# Minibinder substitutions against a Staphylococcus arlettae TIM-barrel protein

The target is a TIM-barrel domain-containing protein from Staphylococcus arlettae.

Target sequence: MQNGIFYPRFSIHSWNSDATVNEPWMHPSVMPEITAAMLLHERLVPYFDKLQQLSHQNFEAIVRPTFYDFEEDTTTLTNTSAWMLGPDLLVAPIVAQGQQQKSIYLPANDSGWIDFFTKQYYDGGQTITIPVTLGTIPIFVVNGSTIPLLDDTLTDTTHHNFSS

Starting minibinder: MDEEEFIALLLELAEENDEDDEEIFKFAREIIKRMAGKSPKERRKVFKYLMRYISKYFKNDKYDIISAQIFIFKMFFFVEKFFR

Backbone model:
């Protein structure tokens, strides 16, 4: 369902009828639209507000490929299993019916990654396989990041530090 | 095409609600031409430039900025498939 605040105006799936549909960019309803919907229903609204301010001030992309932030990792040029939401969050496509696990490439970096939900630490520069729950969107935080989130009452912003 | 025509096409596609396959492929071919002979690292710089250009152009239009960024994001992966 499209929300007027975050509605994507564009899709590329219609111009690729002759290509194999095996890449995330070829399923446009899965990647960016799902990210926007997730923000509306989760604690991440303050983080999204921060990203909009950065984009307004410094023209930084809000949604971008992993190579945008991890230029030294050549795997990010070809890996399409996830994308970045701002500089701090890696997001993978929503878990579909029948999936029990998901493989996600975590870009190489100095500090590693924290699973947003389980708080499990992972080194960067590897593909991990995690168990998944239907209808969820896997999210990983750059280790050491402080993320503005709505508190438990969904009324106030708290700054949550994600560290191993 | 020249720079003015290229920018005009970029902005037209980034603003459009409807997809026009012919225009999208025209833009993709132009990107491929401009990236010819560039290393993977150099192509990433062109992509980042386009992302920042779009973000600047749409900085006051919150509905369009995300859609425009998604257009450039998807275009990059389509074009990079050509160079693989």

All structures and binding outcomes here are computational predictions, and none has been measured.

## The binder around target F10, Y68 and I62

Design 1, Y63->T + K74->I, underperforms the starting design in silico. Both positions lie in binder helix 4, where Y63 has no steady contact and K74 only grazes target F10. The variant cannot be placed confidently on the target, and the sparse old contacts do not explain why.

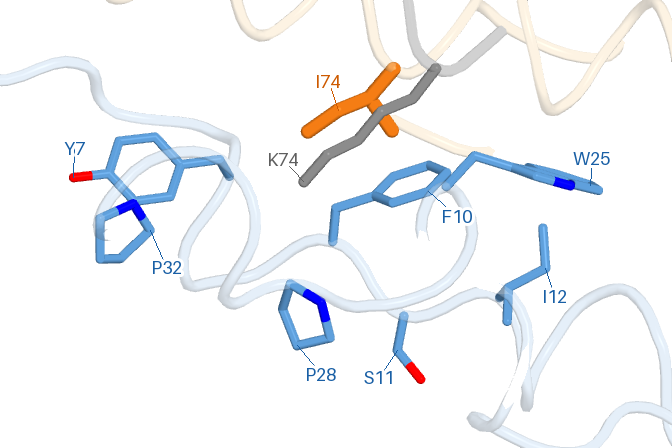
K74->I near target F10, I12 and W25, with the old side chain gray, the new one orange and target residues blue. These views use one predicted model apiece and draw its polar contacts as dashes; only those that persist from model to model count as bonds in the text.

Design 2 combines K48->Y + F78->L + R84->Y and also ranks worse than the start. Binder K48, in helix 3, packs against target Y68, hydrogen-bonds to its backbone and forms a salt bridge with target E71. Tyrosine cannot keep that charge pairing. The other substitutions alter side chains resting on target W15 and T78, however, and without a reliable pose the cause stays open.

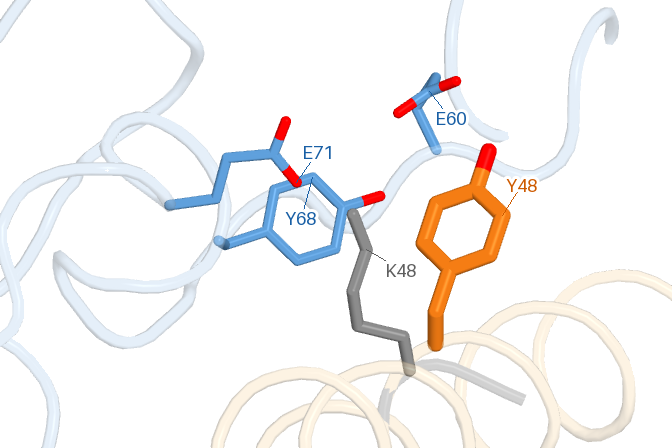
K48->Y beside target E60, Y68 and E71.

Design 3, E16->M + F25->L + Q69->Y, is expected to hurt binding relative to the start. Binder E16, in a loop, makes no lasting contact, while F25 in helix 2 leans on target W15. Q69 in helix 4 hydrogen-bonds to target S55 and the backbone of I62. A bulky tyrosine may not fit where that amide does, though the new pose is too uncertain to tell.

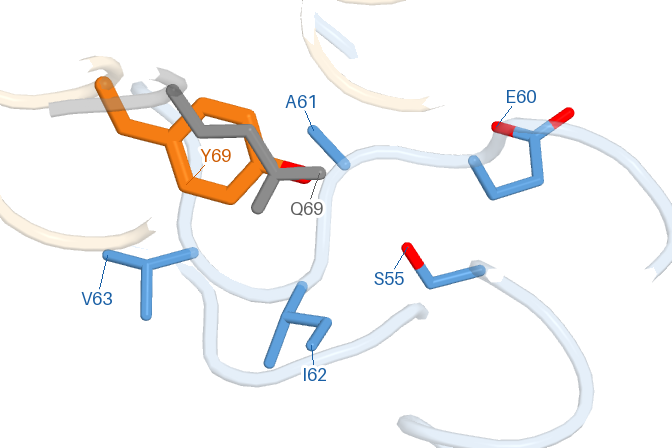
Q69->Y with target S55 and E60 through V63.

## Helices 3 and 4 along target F59 to Y68

Design 4, M51->F + K62->P, outperforms the start in silico. In binder helix 3, M51 packs only on target R64, whereas F51 spreads across A61, V63, R64, P65 and Y68. A broad ring plausibly suits this largely nonpolar patch. Early in helix 4, where proline is often tolerated, P62 packs on target Q52, which lysine hardly reached.

The binder also shifts: its R52 meets target Y68, and its S55 and N60 gain hydrogen bonds to the target's E60 backbone and H56, while its R84 leaves target T78. Neither substitution can take sole credit, and both carry forward in the best design so far.

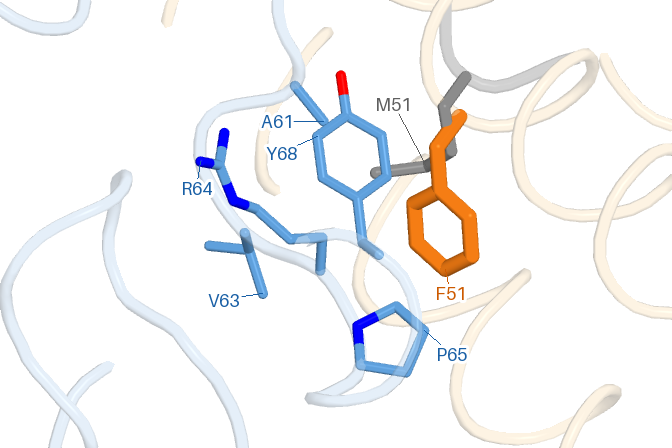
M51->F against target A61, V63, R64, P65 and Y68.

Design 5, F51->Y + P62->T + F78->K, ranks about level with design 4, which is retained. Binder Y51 keeps most of the ring's contacts but loses target V63. T62 still packs on target Q52 and adds a hydrogen bond to it. Position 78 has no steady partner in either design. These positions appear to allow some variation, although gains and losses could be cancelling.

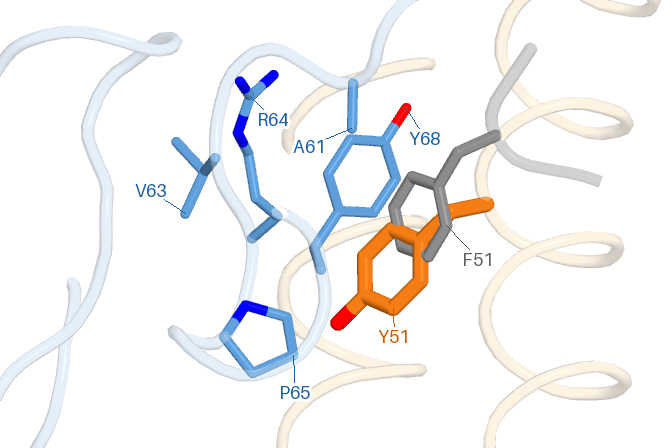
F51->Y with target A61, V63, R64, P65 and Y68.

With S55->N + Q69->M, design 6 ranks far worse than design 4 and has no dependable pose. Binder S55, in helix 3, packs on target F59 and hydrogen-bonds to target S55 and the E60 backbone. Binder Q69 bonds to the backbone of target I62 and V63. Methionine lacks the amide for this, and asparagine may be too large for the serine's place. Disrupting these backbone bonds is a likely explanation, but the two effects are not separated.

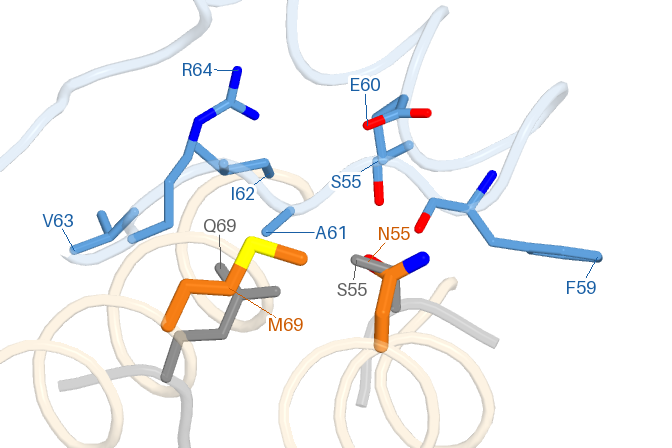
S55->N + Q69->M near target S55 and F59 through R64, with the variant laid onto the earlier design's pose.

Design 7 makes I65->L + F78->L in helix 4 and underperforms design 4 in silico, again without a trustworthy placement. Binder I65 packs on target I62, and leucine's different branching could disturb that fit. F78 has no steady target contact, so any effect there may be indirect.

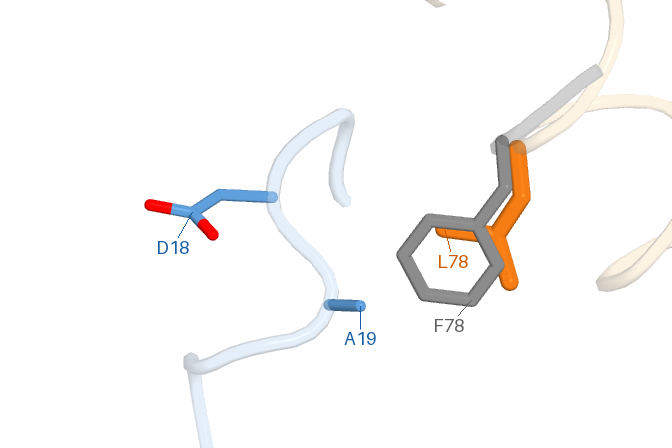
F78->L near target D18 and A19, with the variant laid onto the earlier design's pose.

## Helix 4 and target F10, V63, P65 and T80

Design 8, P40->D + I70->L + F73->L, is expected to help binding compared with design 4. In helix 4, binder I70 only brushes target W15, but in the shifted pose L70 packs among target M31, I34 and V63. L73 keeps the phenylalanine's contacts with target P65 and W83 while giving up R64. In helix 3, D40 just reaches target L77, where proline had no steady contact.

Binder Y63 and F77 also gain packing on target I5 and W83, though N60 loses its bond to target H56. The leucines may let the helix settle better against nonpolar surface. All three substitutions join the best design so far.

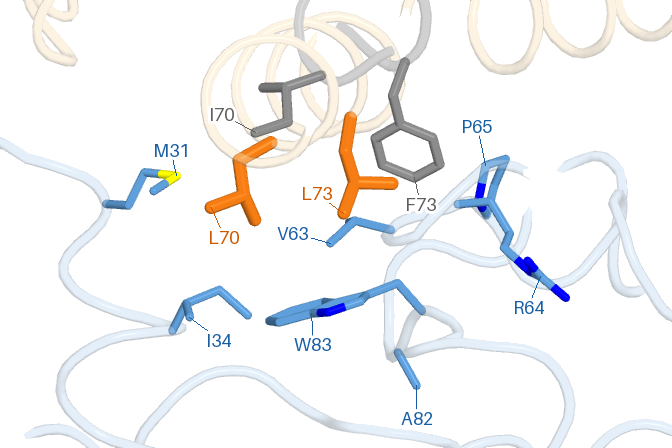
I70->L + F73->L among target M31, I34, V63, P65 and W83.

Design 9, D18->E + L73->K + F76->Y, ranks worse than design 8. Binder loop position 18 stays out of contact. Y76 retains packing on target P65 and F67 and adds a hydrogen bond to the L77 backbone. K73 trades target P65 for V63 and still meets W83, bringing a charge into hydrophobic surroundings. That may be the cost, especially as binder F51, Y63 and F77 each lose a packing contact.

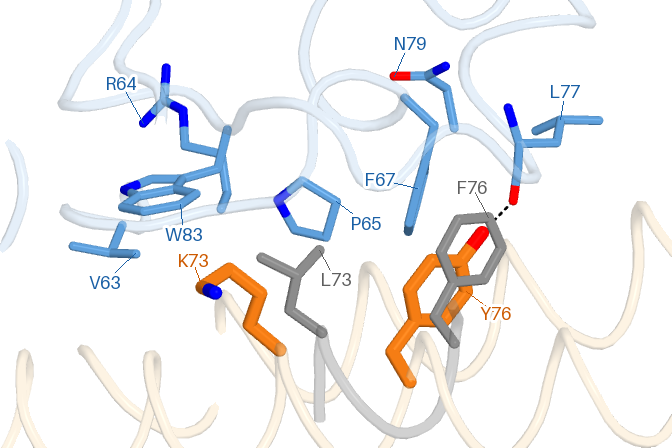
L73->K + F76->Y beside target V63, P65, F67, L77 and W83.

For design 10, P62->E + I66->Y + R84->K is expected to hurt relative to design 8. Binder E62 loses the contact with target Q52, and the terminal K84 only skims target T78 and T80, where arginine packed on T78. In helix 4, Y66 exchanges target F10 and I62 for I34, F48 and V63. The larger ring finds new neighbours but may push the helix from a better position.

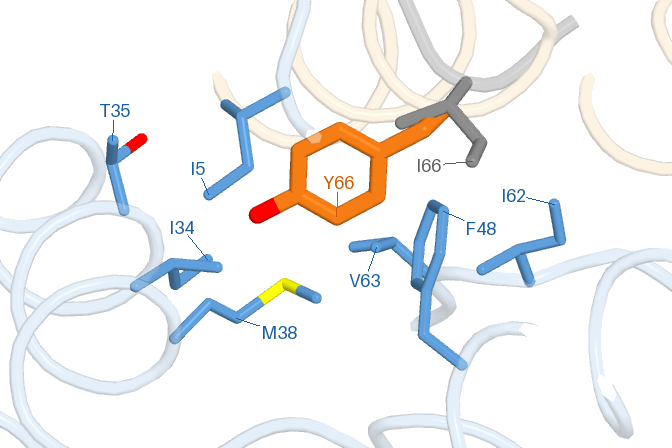
I66->Y near target I34, F48, I62 and V63, with the old binder laid onto the new pose.

Design 11, A28->L + S67->F + E80->V, outperforms design 8 in silico by a wide margin. In helix 4, binder S67 barely reaches target M31, whereas F67 packs on target F10, pairing two aromatic side chains. V80 packs on target T78 and T80, which glutamate only grazed, and a small nonpolar group plausibly suits their methyl groups.

Binder L28, in helix 2, has no steady target contact, so any contribution is probably indirect. The pose shifts and binder Y63 leaves target I5. The gain belongs to the three substitutions together, and this becomes the best design so far.

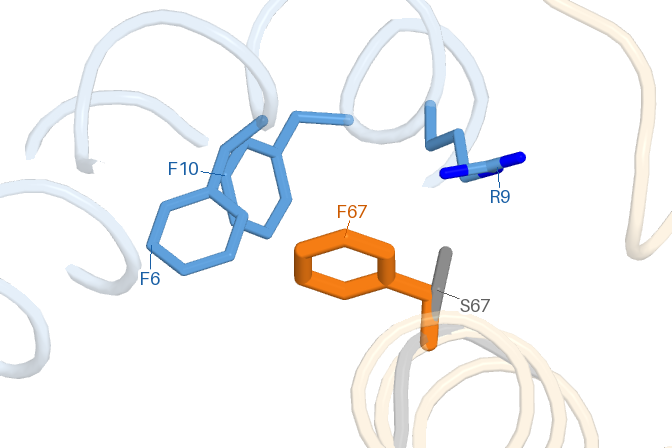
S67->F beside target F6, R9 and F10, with the old binder laid onto the new pose.

## The binder near target W15, H56 and F59

Design 12, Y63->R + K74->N + F76->I, ranks far worse than design 11. Binder position 63 has no steady contact either way. N74 packs on target V30 in place of W15, and I76 loses the ring's packing on target P65 and F67. Binder R52 also loses a hydrogen bond to target Y68. New packing by binder F47, F51 and M75 apparently does not compensate.

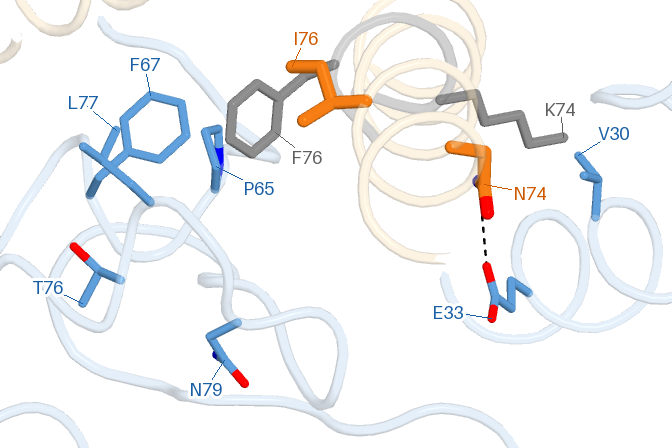
K74->N + F76->I with target V30, P65, F67 and L77.

Design 13, L9->E + K56->R + K74->N, underperforms design 11 in silico. Binder position 9, in helix 1, stays off the interface, and R56 in helix 3 packs on target F59 as lysine does. N74 has no steady partner, perhaps because it lacks the long chain that lysine lays against target W15. Binder F67 now reaches that tryptophan, but a charge replacing L9 could also unsettle the binder's fold.

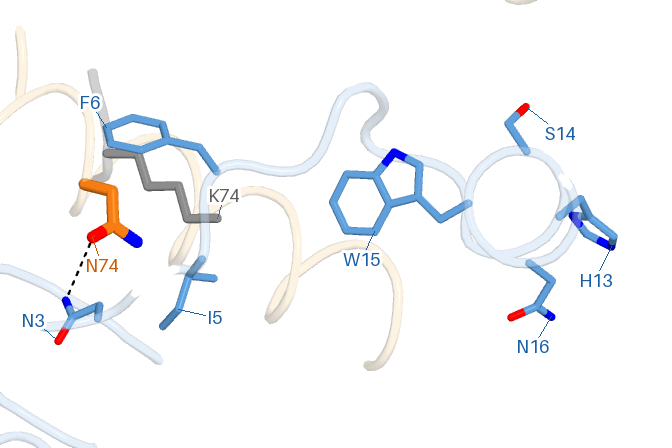
K74->N near target H13, S14, W15 and N16.

Design 14, K59->R + N60->D + K74->N, is expected to hurt as well, compared with design 11. In the binder loop after helix 3, R59 packs on target H56 and F59, which lysine only brushed, and bonds to the H56 backbone. D60 preserves the hydrogen bond to target H56. N74 again gives up target W15, making only glancing contacts between W25 and V30. That loss is a recurring suspect, though never tested alone.

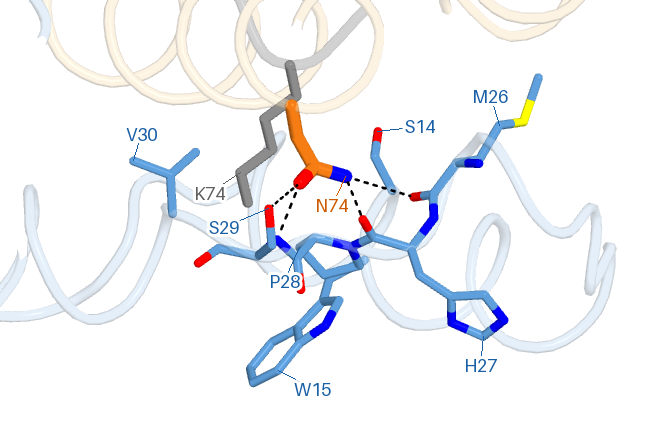
K74->N with target W15 and M26 through V30.

Design 15, L10->Y + K56->R + K59->R, ranks worse than design 11. Binder position 10, in helix 1, remains out of contact. R56 keeps target F59, while R59 adds packing on target H56 and F59 and hydrogen bonds to H56. Binder K48 and F67 gain contacts too, so the contacts do not explain the decline. Because K74 is intact here, the arginines may also share responsibility in designs 13 and 14.

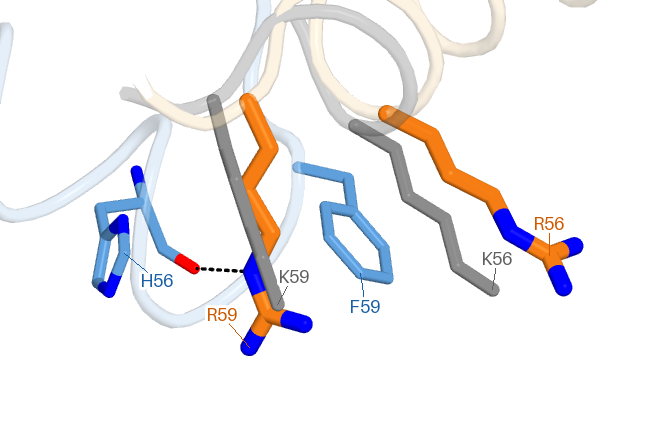
K56->R + K59->R beside target H56 and F59, with the old binder laid onto the new pose.

## What the target asks of a binder

The best design overall is design 11, which has a confidently predicted interface and ranks far better than the start. It carries A28->L + P40->D + M51->F + K62->P + S67->F + I70->L + F73->L + E80->V.

Final sequence: MDEEEFIALLLELAEENDEDDEEIFKFLREIIKRMAGKSDKERRKVFKYLFRYISKYFKNDPYDIIFAQLFILKMFFFVVKFFR

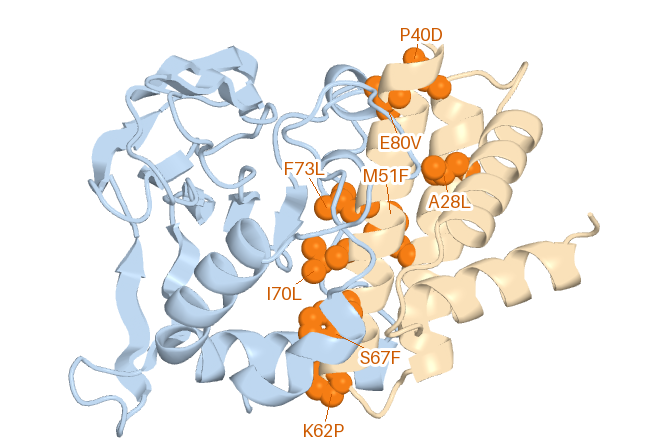
The whole final complex, with the target pale blue, the binder pale orange and side chains that differ from the start as orange spheres.

The predictions favor nonpolar packing from binder helices 3 and 4, with the caveat that every substitution was tested in combination. Aromatic rings suit binder position 51 on target V63 to P65, position 67 on target F10, and position 76 on target P65 and F67. Aliphatic side chains suit positions 65 and 66 on target I62, 70 on V63, 73 on P65 and W83, and 80 on T78 and T80. Proline or threonine at binder position 62 keeps contact with target Q52.

The favored designs also keep their polar anchors. Binder S55 and Q69 hydrogen-bond to the target backbone at E60, I62 and V63, while binder K48 and R52 form salt bridges with target E71 and E60. Binder K74 lies against target W15.

The predictions argue against replacing S55 and Q69, putting a charge at 73, enlarging 66, shortening 74 or removing the ring at 76. They also give no support to arginine at 56 or 59, even where it adds contacts.